# Mutating a minibinder against the ribosomal silencing factor RsfS

The starting design was a 76-residue minibinder that laid two helices and a loop against the ribosomal silencing factor RsfS from Chlorobiaceae. Binding was never measured, and every structure and outcome here is a computed prediction.

Target sequence: MKSEHESNEAMVQEIEESELLAQRIAELALEKKCEVVKILDVRGLTSITDFFVIATADSERKAKASADHILDELRTEEGERPLHVEGLDSQHWILLDYVDVVVHLFLPDERRFYDLESLWSDAPTTLVG

Starting binder sequence: PSPSGLSPEEKEERARENNKIWLKEMKQLSEALLEAKKKGNKKRYEKLKKVFREGLYNLKGDEEILKKMKEVLKSQ

The predicted pose of the binder on its target:
Amino acid sequence: MKSEHESNEAMVQEIEESELLAQRIAELALEKKCEVVKILDVRGLTSITDFFVIATADSERKAKASADHILDELRTEEGERPLHVEGLDSQHWILLDYVDVVVHLFLPDERRFYDLESLWSDAPTTLVG
Amino acid sequence: PSPSGLSPEEKEERARENNKIWLKEMKQLSEALLEAKKKGNKKRYEKLKKVFREGLYNLKGDEEILKKMKEVLKSQ
Repeated sequence: MKSEHESNEAMVQEIEESELLAQRIAELALEKKCEVVKILDVRGLTSITDFFVIATADSERKAKASADHILDELRTEEGERPLHVEGLDSQHWILLDYVDVVVHLFLPDERRFYDLESLWSDAPTTLVG
Repeated sequence: PSPSGLSPEEKEERARENNKIWLKEMKQLSEALLEAKKKGNKKRYEKLKKVFREGLYNLKGDEEILKKMKEVLKSQ
């Protein structure tokens, strides 16, 4: 009776691939000094995506650099390409749609103005930095 | 003045109002998506999903997307 072995990985439990992606994206945003980086877990609130990653970049240059960094590193490390990218030309609100994770990079005034987080006020939220 | 005949201040006020409508419609779409999934209404679910993503991609919340969002929420 050897059909059921416990995992030898010391109780490592599955973090869904989308959650690992959200964590990696938040990390990449922090590497570019984005602020108030949050991961919103919307798996129980909608079926459109698993996570939102929302971050503040304090200038257009930082927003663009952060978006490019995320795009480049995910392509190189994971082979991940976004389904859609929006806002790269204005750089005040950039959206990267990775299907199971949607990334929002805002300048400070735009983050407050659009108040996108209010849609998901009931979501479990992790402040990463 | 702009081609629309609105001052910069009037344009900003309209943008704020459009954003309030956009947030309301996105919230209602999110709720309708959950309901359609619970009921197994695949056709409505896919229609709502498409409009929801279009709403996300329209960061300005222009009047065309707001109208489309209202229309899909009214339909069965």

On the binder's first helix, Arg16 and Asn19 met target Phe113, and Asn19 hydrogen-bonded to the backbone of target Phe113 and Tyr114. Binder Trp22, Leu23 and Met26 covered a largely hydrophobic surface including target Trp93, Leu116 and Leu119, while binder Ser30 bonded to the backbone of target Leu45.

On the second helix, binder Phe52 rested against target Ile48 and Trp120, and binder Arg53 and Tyr57 both engaged target Asp97. In the loop beyond, binder Leu59 touched target Glu86 and Trp93. Each variant was made from and compared with the reference, the best design so far.

## Variant 1: leucine 59 to proline

Proline at binder position 59 left predicted binding about the same. It kept leucine's contact with target Trp93 but not with Glu86, and binder Ser30 lost its packing against target Trp120. These losses apparently cost little, and the starting design remained the reference.

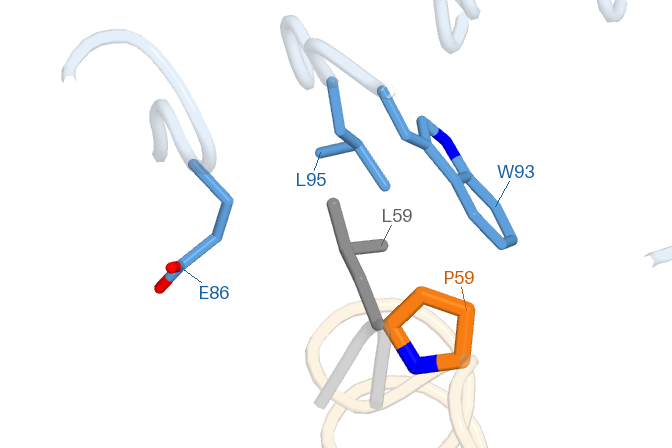
Leucine 59 to proline, with the old side chain in gray, the new one in orange, and target Glu86, Trp93 and Leu95 in blue. Throughout, dashed lines are the polar contacts of just the one model drawn; the discussion ignores those that don't recur across predictions.

## Variant 2: leucine 23 to tyrosine

With tyrosine at position 23, predicted binding was reduced. Leucine had lain against target Asp115 and Leu119, whereas the variant could not be placed reliably. The larger ring may have fitted poorly, but no contacts were available to check this.

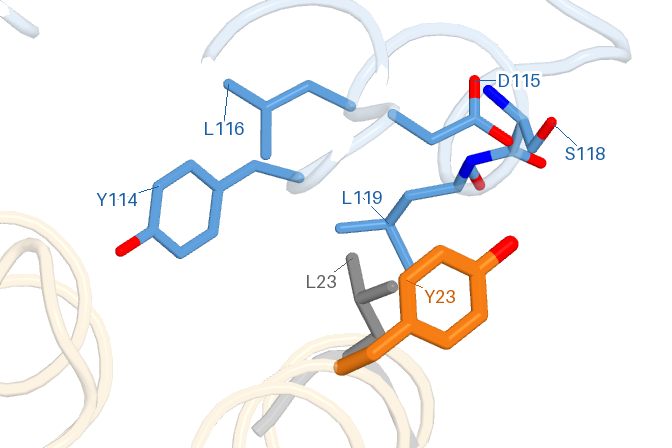
Leucine 23 to tyrosine, beside target Tyr114, Asp115, Leu116, Ser118 and Leu119.

## Variant 3: arginine 16 to leucine

The modelled interface deteriorated when leucine replaced Arg16. Arginine had leaned on target Phe113 from the first helix. The variant had no dependable binding arrangement, which left the cause unexplained.

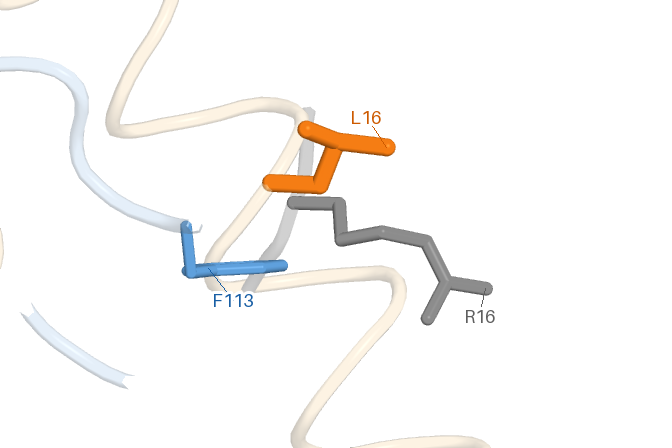
Arginine 16 to leucine, beside target Phe113.

## Variant 4: methionine 26 to aspartate and lysine 49 to arginine

Predicted binding was essentially unchanged by this pair, and neither mutation was kept. Met26 had touched target Leu119 and Lys49 target Ile48, but neither replacement held a steady contact. Binder Arg16 gained a salt bridge to target Glu110, and binder Asn19 rearranged its hydrogen bonds and reached target Trp93, which may have offset the losses.

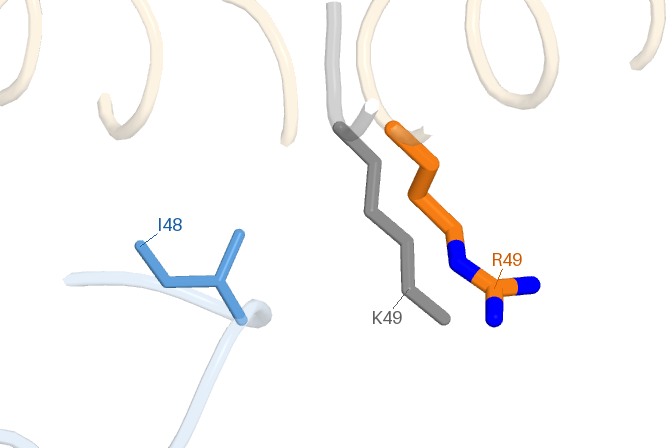
Lysine 49 to arginine, beside target Ile48.

## Variant 5: tyrosine 45 to leucine and tyrosine 57 to glutamine

Replacing both second-helix tyrosines reduced predicted binding. Tyr45 had hydrogen-bonded to target Ser47, while Tyr57 had lain across target His84 and Leu95 and bonded to Asp97. The variant's placement was uncertain, and the effects of the two mutations could not be separated.

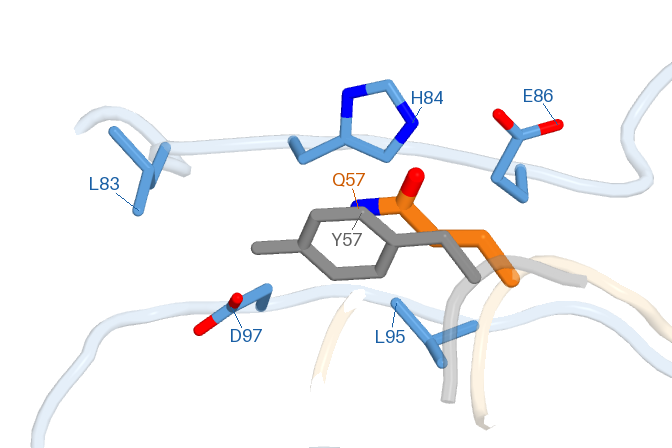
Tyrosine 57 to glutamine, with target Leu83, His84, Glu86, Leu95 and Asp97.

## Variant 6: lysine 60 to glycine

With glycine at position 60, predicted binding was greatly improved. Lys60, in the binder's loop, had made no lasting target contact, and glycine only grazed target Tyr114. Binder Leu56 gained packing against target Phe52, while binder Asn19 and Leu23 lost theirs against target Phe113 and Leu119, respectively.

These contacts hardly explained so large a gain. Glycine allows backbone angles that other residues disfavor, so the loop may have settled more comfortably. This variant became the reference.

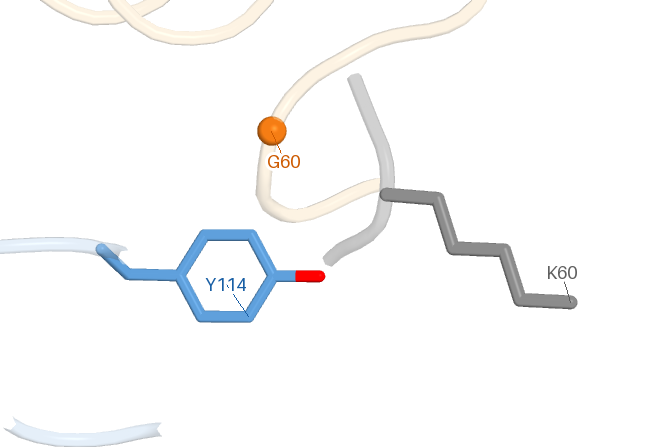
Lysine 60 to glycine near target Tyr114, with the old binder overlaid on the new pose.

## Variant 7: alanine 15 to valine and leucine 59 to methionine

Together, these mutations made the modelled interface deteriorate sharply. Val15 pressed against target Phe113, which alanine had only brushed. Met59 kept the contacts leucine now made with target Trp93, Phe106 and Tyr114, and added Leu116. More contact did not mean a better prediction, and the source of the damage was unclear.

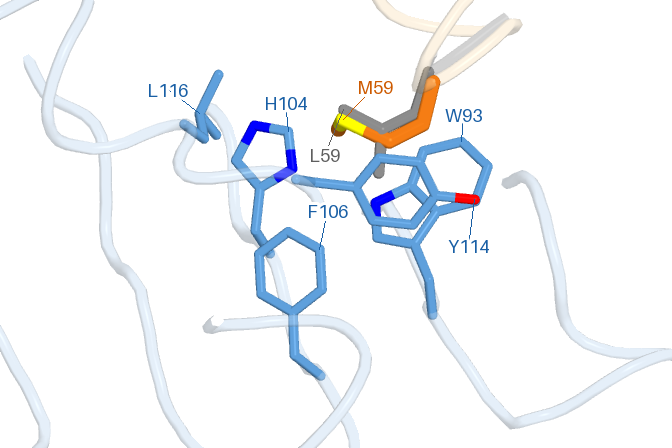
Leucine 59 to methionine, among target Trp93, His104, Phe106, Tyr114 and Leu116.

## Variant 8: glycine 61 to arginine

Arginine at loop position 61 greatly reduced predicted binding. Glycine had no steady partner on the target, whereas arginine reached target Trp93 and Tyr114. The loop may have needed glycine's flexibility or small size more than this extra packing.

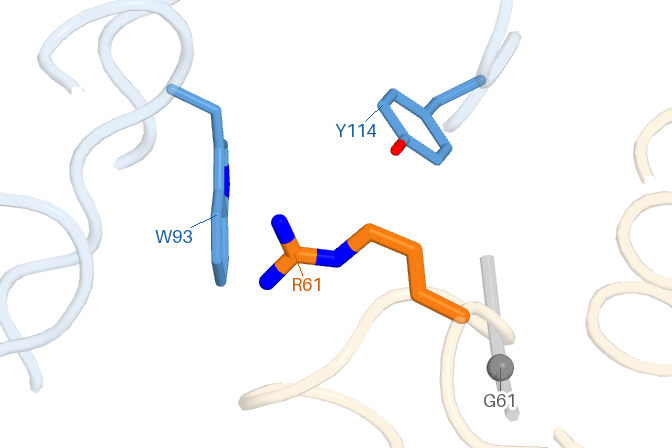
Glycine 61 to arginine, beside target Trp93 and Tyr114.

## Variant 9: asparagine 19 to leucine

Predicted binding fell steeply with leucine in place of Asn19. Leucine packed against target Phe113 and Tyr114 but lost asparagine's hydrogen bond to the Tyr114 backbone. A hydrocarbon side chain cannot satisfy a polar backbone group, which probably contributed to the decline.

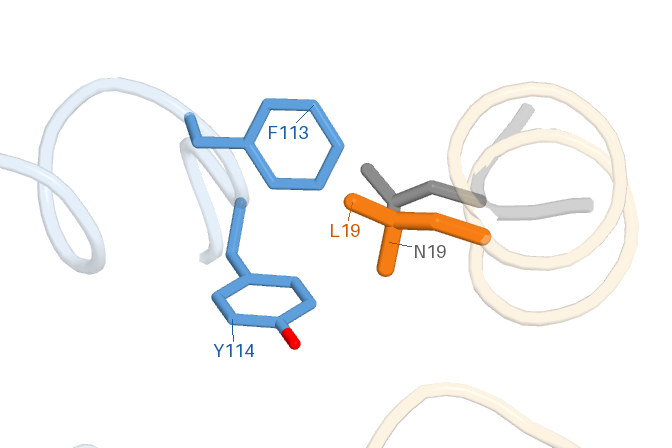
Asparagine 19 to leucine, beside target Phe113 and Tyr114.

## Variant 10: alanine 15 to tyrosine and arginine 16 to valine

The modelled interface deteriorated markedly with this first-helix pair. Tyr15 settled against target Phe113, while Val16 retained only a trace of arginine's contact with that ring. The shorter reach or valine's low helix propensity could have mattered, but neither mutation was tested alone.

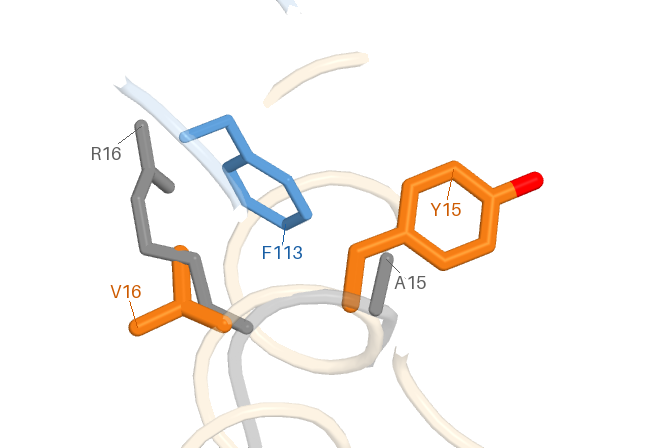
Alanine 15 to tyrosine and arginine 16 to valine, beside target Phe113.

## Variant 11: arginine 16 to lysine and serine 30 to asparagine

The modelled interface improved with this first-helix pair. Lys16 lay against target Phe113 as arginine had. Asn30 kept serine's bond to the target Leu45 backbone and its contact with Trp120, and added a hydrogen bond and packing with target Thr46. Elsewhere, binder Tyr45 lost its bond to the target Ser47 backbone.

The longer reach of asparagine's amide was a plausible reason for the gain, although the credit belonged to the pair. Both mutations joined Gly60 in the new reference.

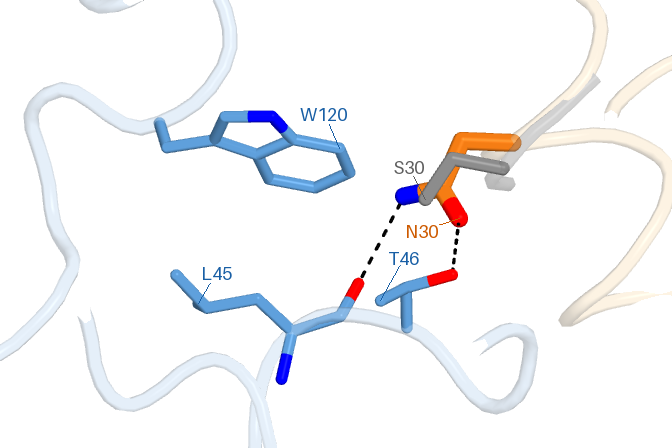
Serine 30 to asparagine, with target Leu45, Thr46 and Trp120.

## Variant 12: leucine 59 to glutamine

Glutamine at position 59 made little difference to predicted binding and was not kept. It gave up leucine's contacts with target Phe106 and Tyr114, stayed against Trp93, reached Glu86 and hydrogen-bonded to the Trp93 backbone. The polar interaction seemed to compensate for lost hydrophobic packing.

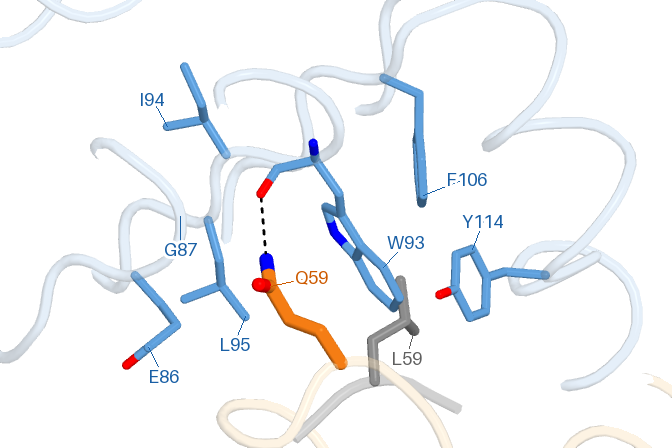
Leucine 59 to glutamine, among target residues including Glu86, Trp93, Phe106 and Tyr114.

## Variant 13: leucine 56 to phenylalanine and leucine 59 to glutamate

Predicted binding was greatly reduced by this combination. Leu56 had touched target Phe52, and Leu59 the aromatic cluster of target Trp93, Phe106 and Tyr114. No trustworthy complex emerged for the variant, so crowding at 56 and a negative charge near target Glu86 remained only possible causes.

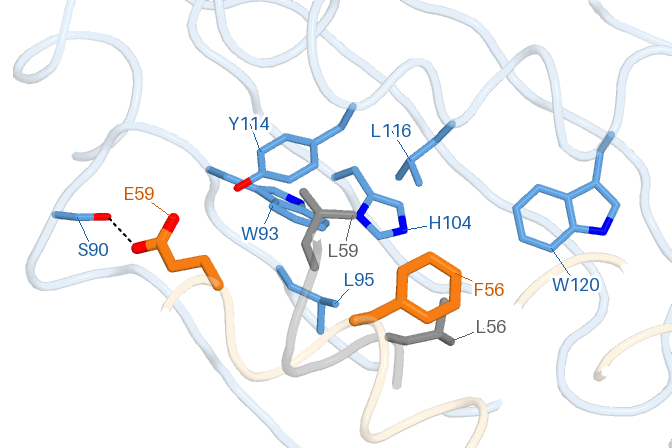
Leucine 56 to phenylalanine and leucine 59 to glutamate, among target residues including Trp93, Leu95, Tyr114 and Trp120.

## Variant 14: leucine 59 to lysine and glycine 60 to aspartate

With these loop mutations, the modelled interface deteriorated severely. Of leucine's aromatic partners, Lys59 kept only target Trp93, while Asp60 formed a hydrogen bond to target Tyr114. That bond apparently could not make up for the lost packing, the altered loop, or both.

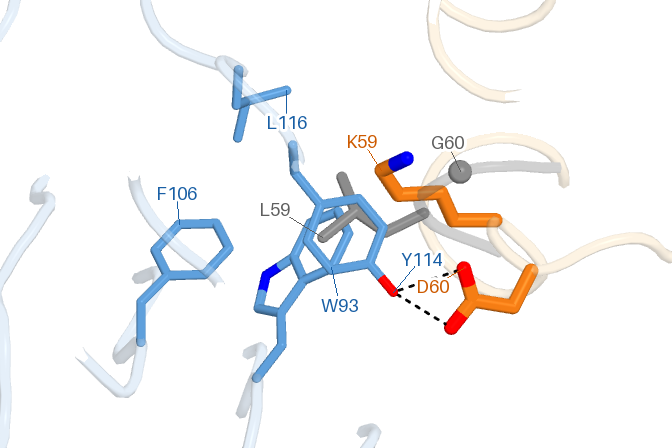
Leucine 59 to lysine and glycine 60 to aspartate, with target Trp93, Phe106, Tyr114 and Leu116.

## Variant 15: leucine 23 to lysine

Predicted binding held roughly level with lysine at position 23, and the reference stayed. In that reference, leucine touched target Leu119. Lysine instead formed a salt bridge with target Asp115 and hydrogen bonds to Ser118 and the backbone of Tyr114 and Asp115. Polar groups must shed water to pair up, which may have cancelled the benefit.

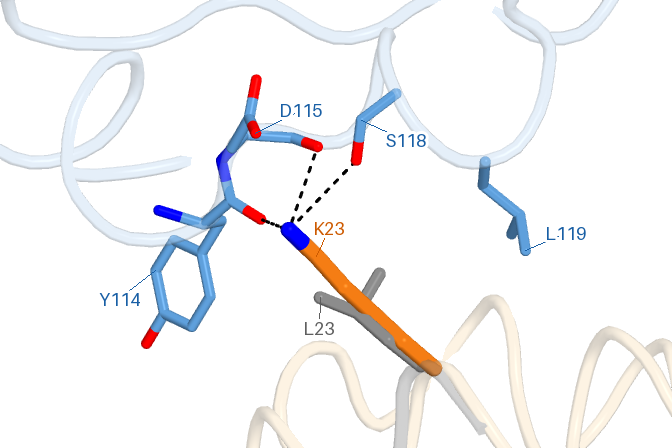
Leucine 23 to lysine, with target Tyr114, Asp115, Ser118 and Leu119.

## Variant 16: tyrosine 45 to leucine and glycine 60 to proline

This pair left predicted binding about where it was and was not carried forward. Leu45 lost tyrosine's hydrogen bond and scarcely reached target Ser47, while Pro60 made fuller contact than glycine with target Tyr114. Tolerance of rigid proline suggested that loop shape mattered more than flexibility at 60. The result also cast suspicion on the Tyr57 mutation in variant 5, although the backgrounds differed.

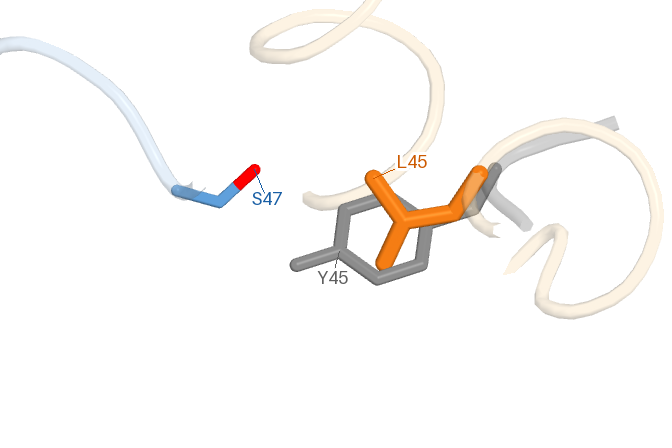
Tyrosine 45 to leucine, beside target Ser47.

## Variant 17: lysine 16 to leucine and leucine 23 to glutamine

No clear change in predicted binding followed these mutations, so the reference stood. Leu16 preserved the contact with target Phe113. Gln23 traded packing against target Leu119 for hydrogen bonds to Ser118 and the backbone of Tyr114 and Asp115. Leucine at 16 had reduced predicted binding in variant 3, so its effect appeared to depend on the surrounding sequence.

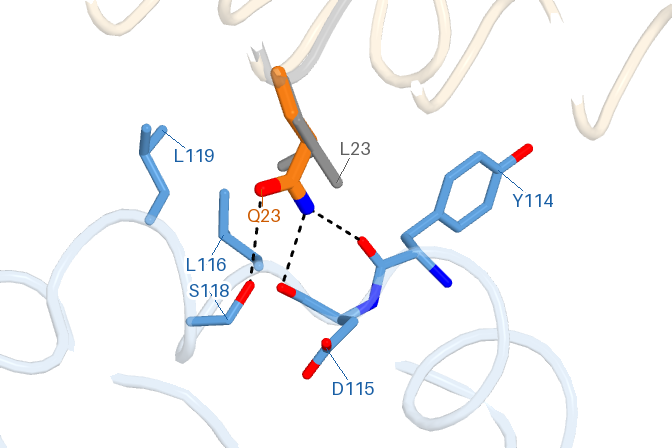
Leucine 23 to glutamine, with target Tyr114, Asp115, Leu116, Ser118 and Leu119.

## Variant 18: leucine 33 to phenylalanine and tyrosine 57 to phenylalanine

Phenylalanine at both positions greatly reduced predicted binding. Leu33 had only skimmed target Ser47, whereas Tyr57 had hydrogen-bonded to target Asp97, and the variant could not be positioned with confidence. Removing tyrosine's hydroxyl was a plausible cause, but added bulk at 33 could not be excluded.

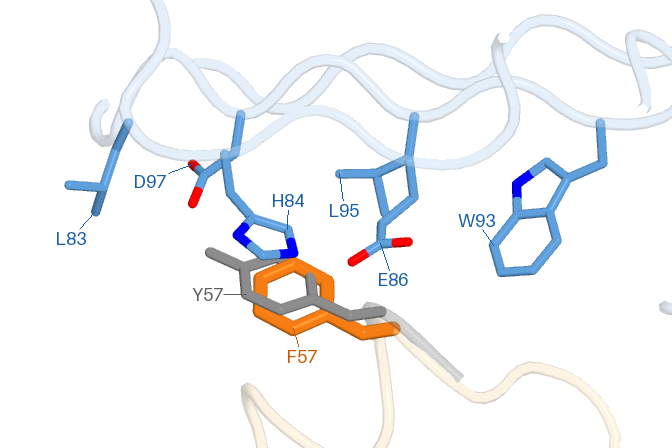
Tyrosine 57 to phenylalanine, among target residues including His84, Leu95 and Asp97.

## The final design

The best design was variant 11, which carried arginine 16 to lysine, serine 30 to asparagine and lysine 60 to glycine. Its predicted binding was greatly improved over the start, and its interface was modelled with confidence.

Final binder sequence: PSPSGLSPEEKEERAKENNKIWLKEMKQLNEALLEAKKKGNKKRYEKLKKVFREGLYNLGGDEEILKKMKEVLKSQ

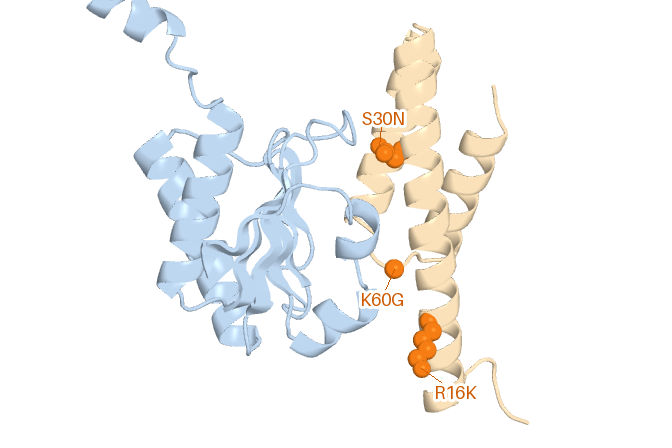
The whole final complex, with the target in pale blue, the binder in pale orange, and side chains that differ from the start as orange spheres.

## What this target wanted from a binder

On the binder's first helix, the predictions favored asparagine at 19 to bond with the target backbone around Tyr114. They also favored, as a pair, lysine at 16 against target Phe113 and asparagine at 30 beside target Leu45 and Thr46. Position 23 accepted leucine or a flexible hydrogen-bonding residue.

On the second helix, the best model used binder Phe52 against target Ile48 and Trp120, and binder Arg53 and Tyr57 against target Asp97. Binder Phe52 and Arg53, like Trp22 on the first helix, were never mutated, so their importance was inferred from contacts alone. In the loop, the predictions favored glycine at 60, with proline tolerated in a pair, and glycine at 61. Leucine or glutamine at 59 suited target Trp93.

The predictions argued against leucine at 19, tyrosine at 23 and arginine at 61. With less certainty, because the mutations came in pairs, they also argued against enlarging Ala15, replacing Tyr57, or placing methionine or a charge at 59. Extra contacts alone were a poor guide, since the largest predicted gain came from removing a side chain that had no steady contact with the target.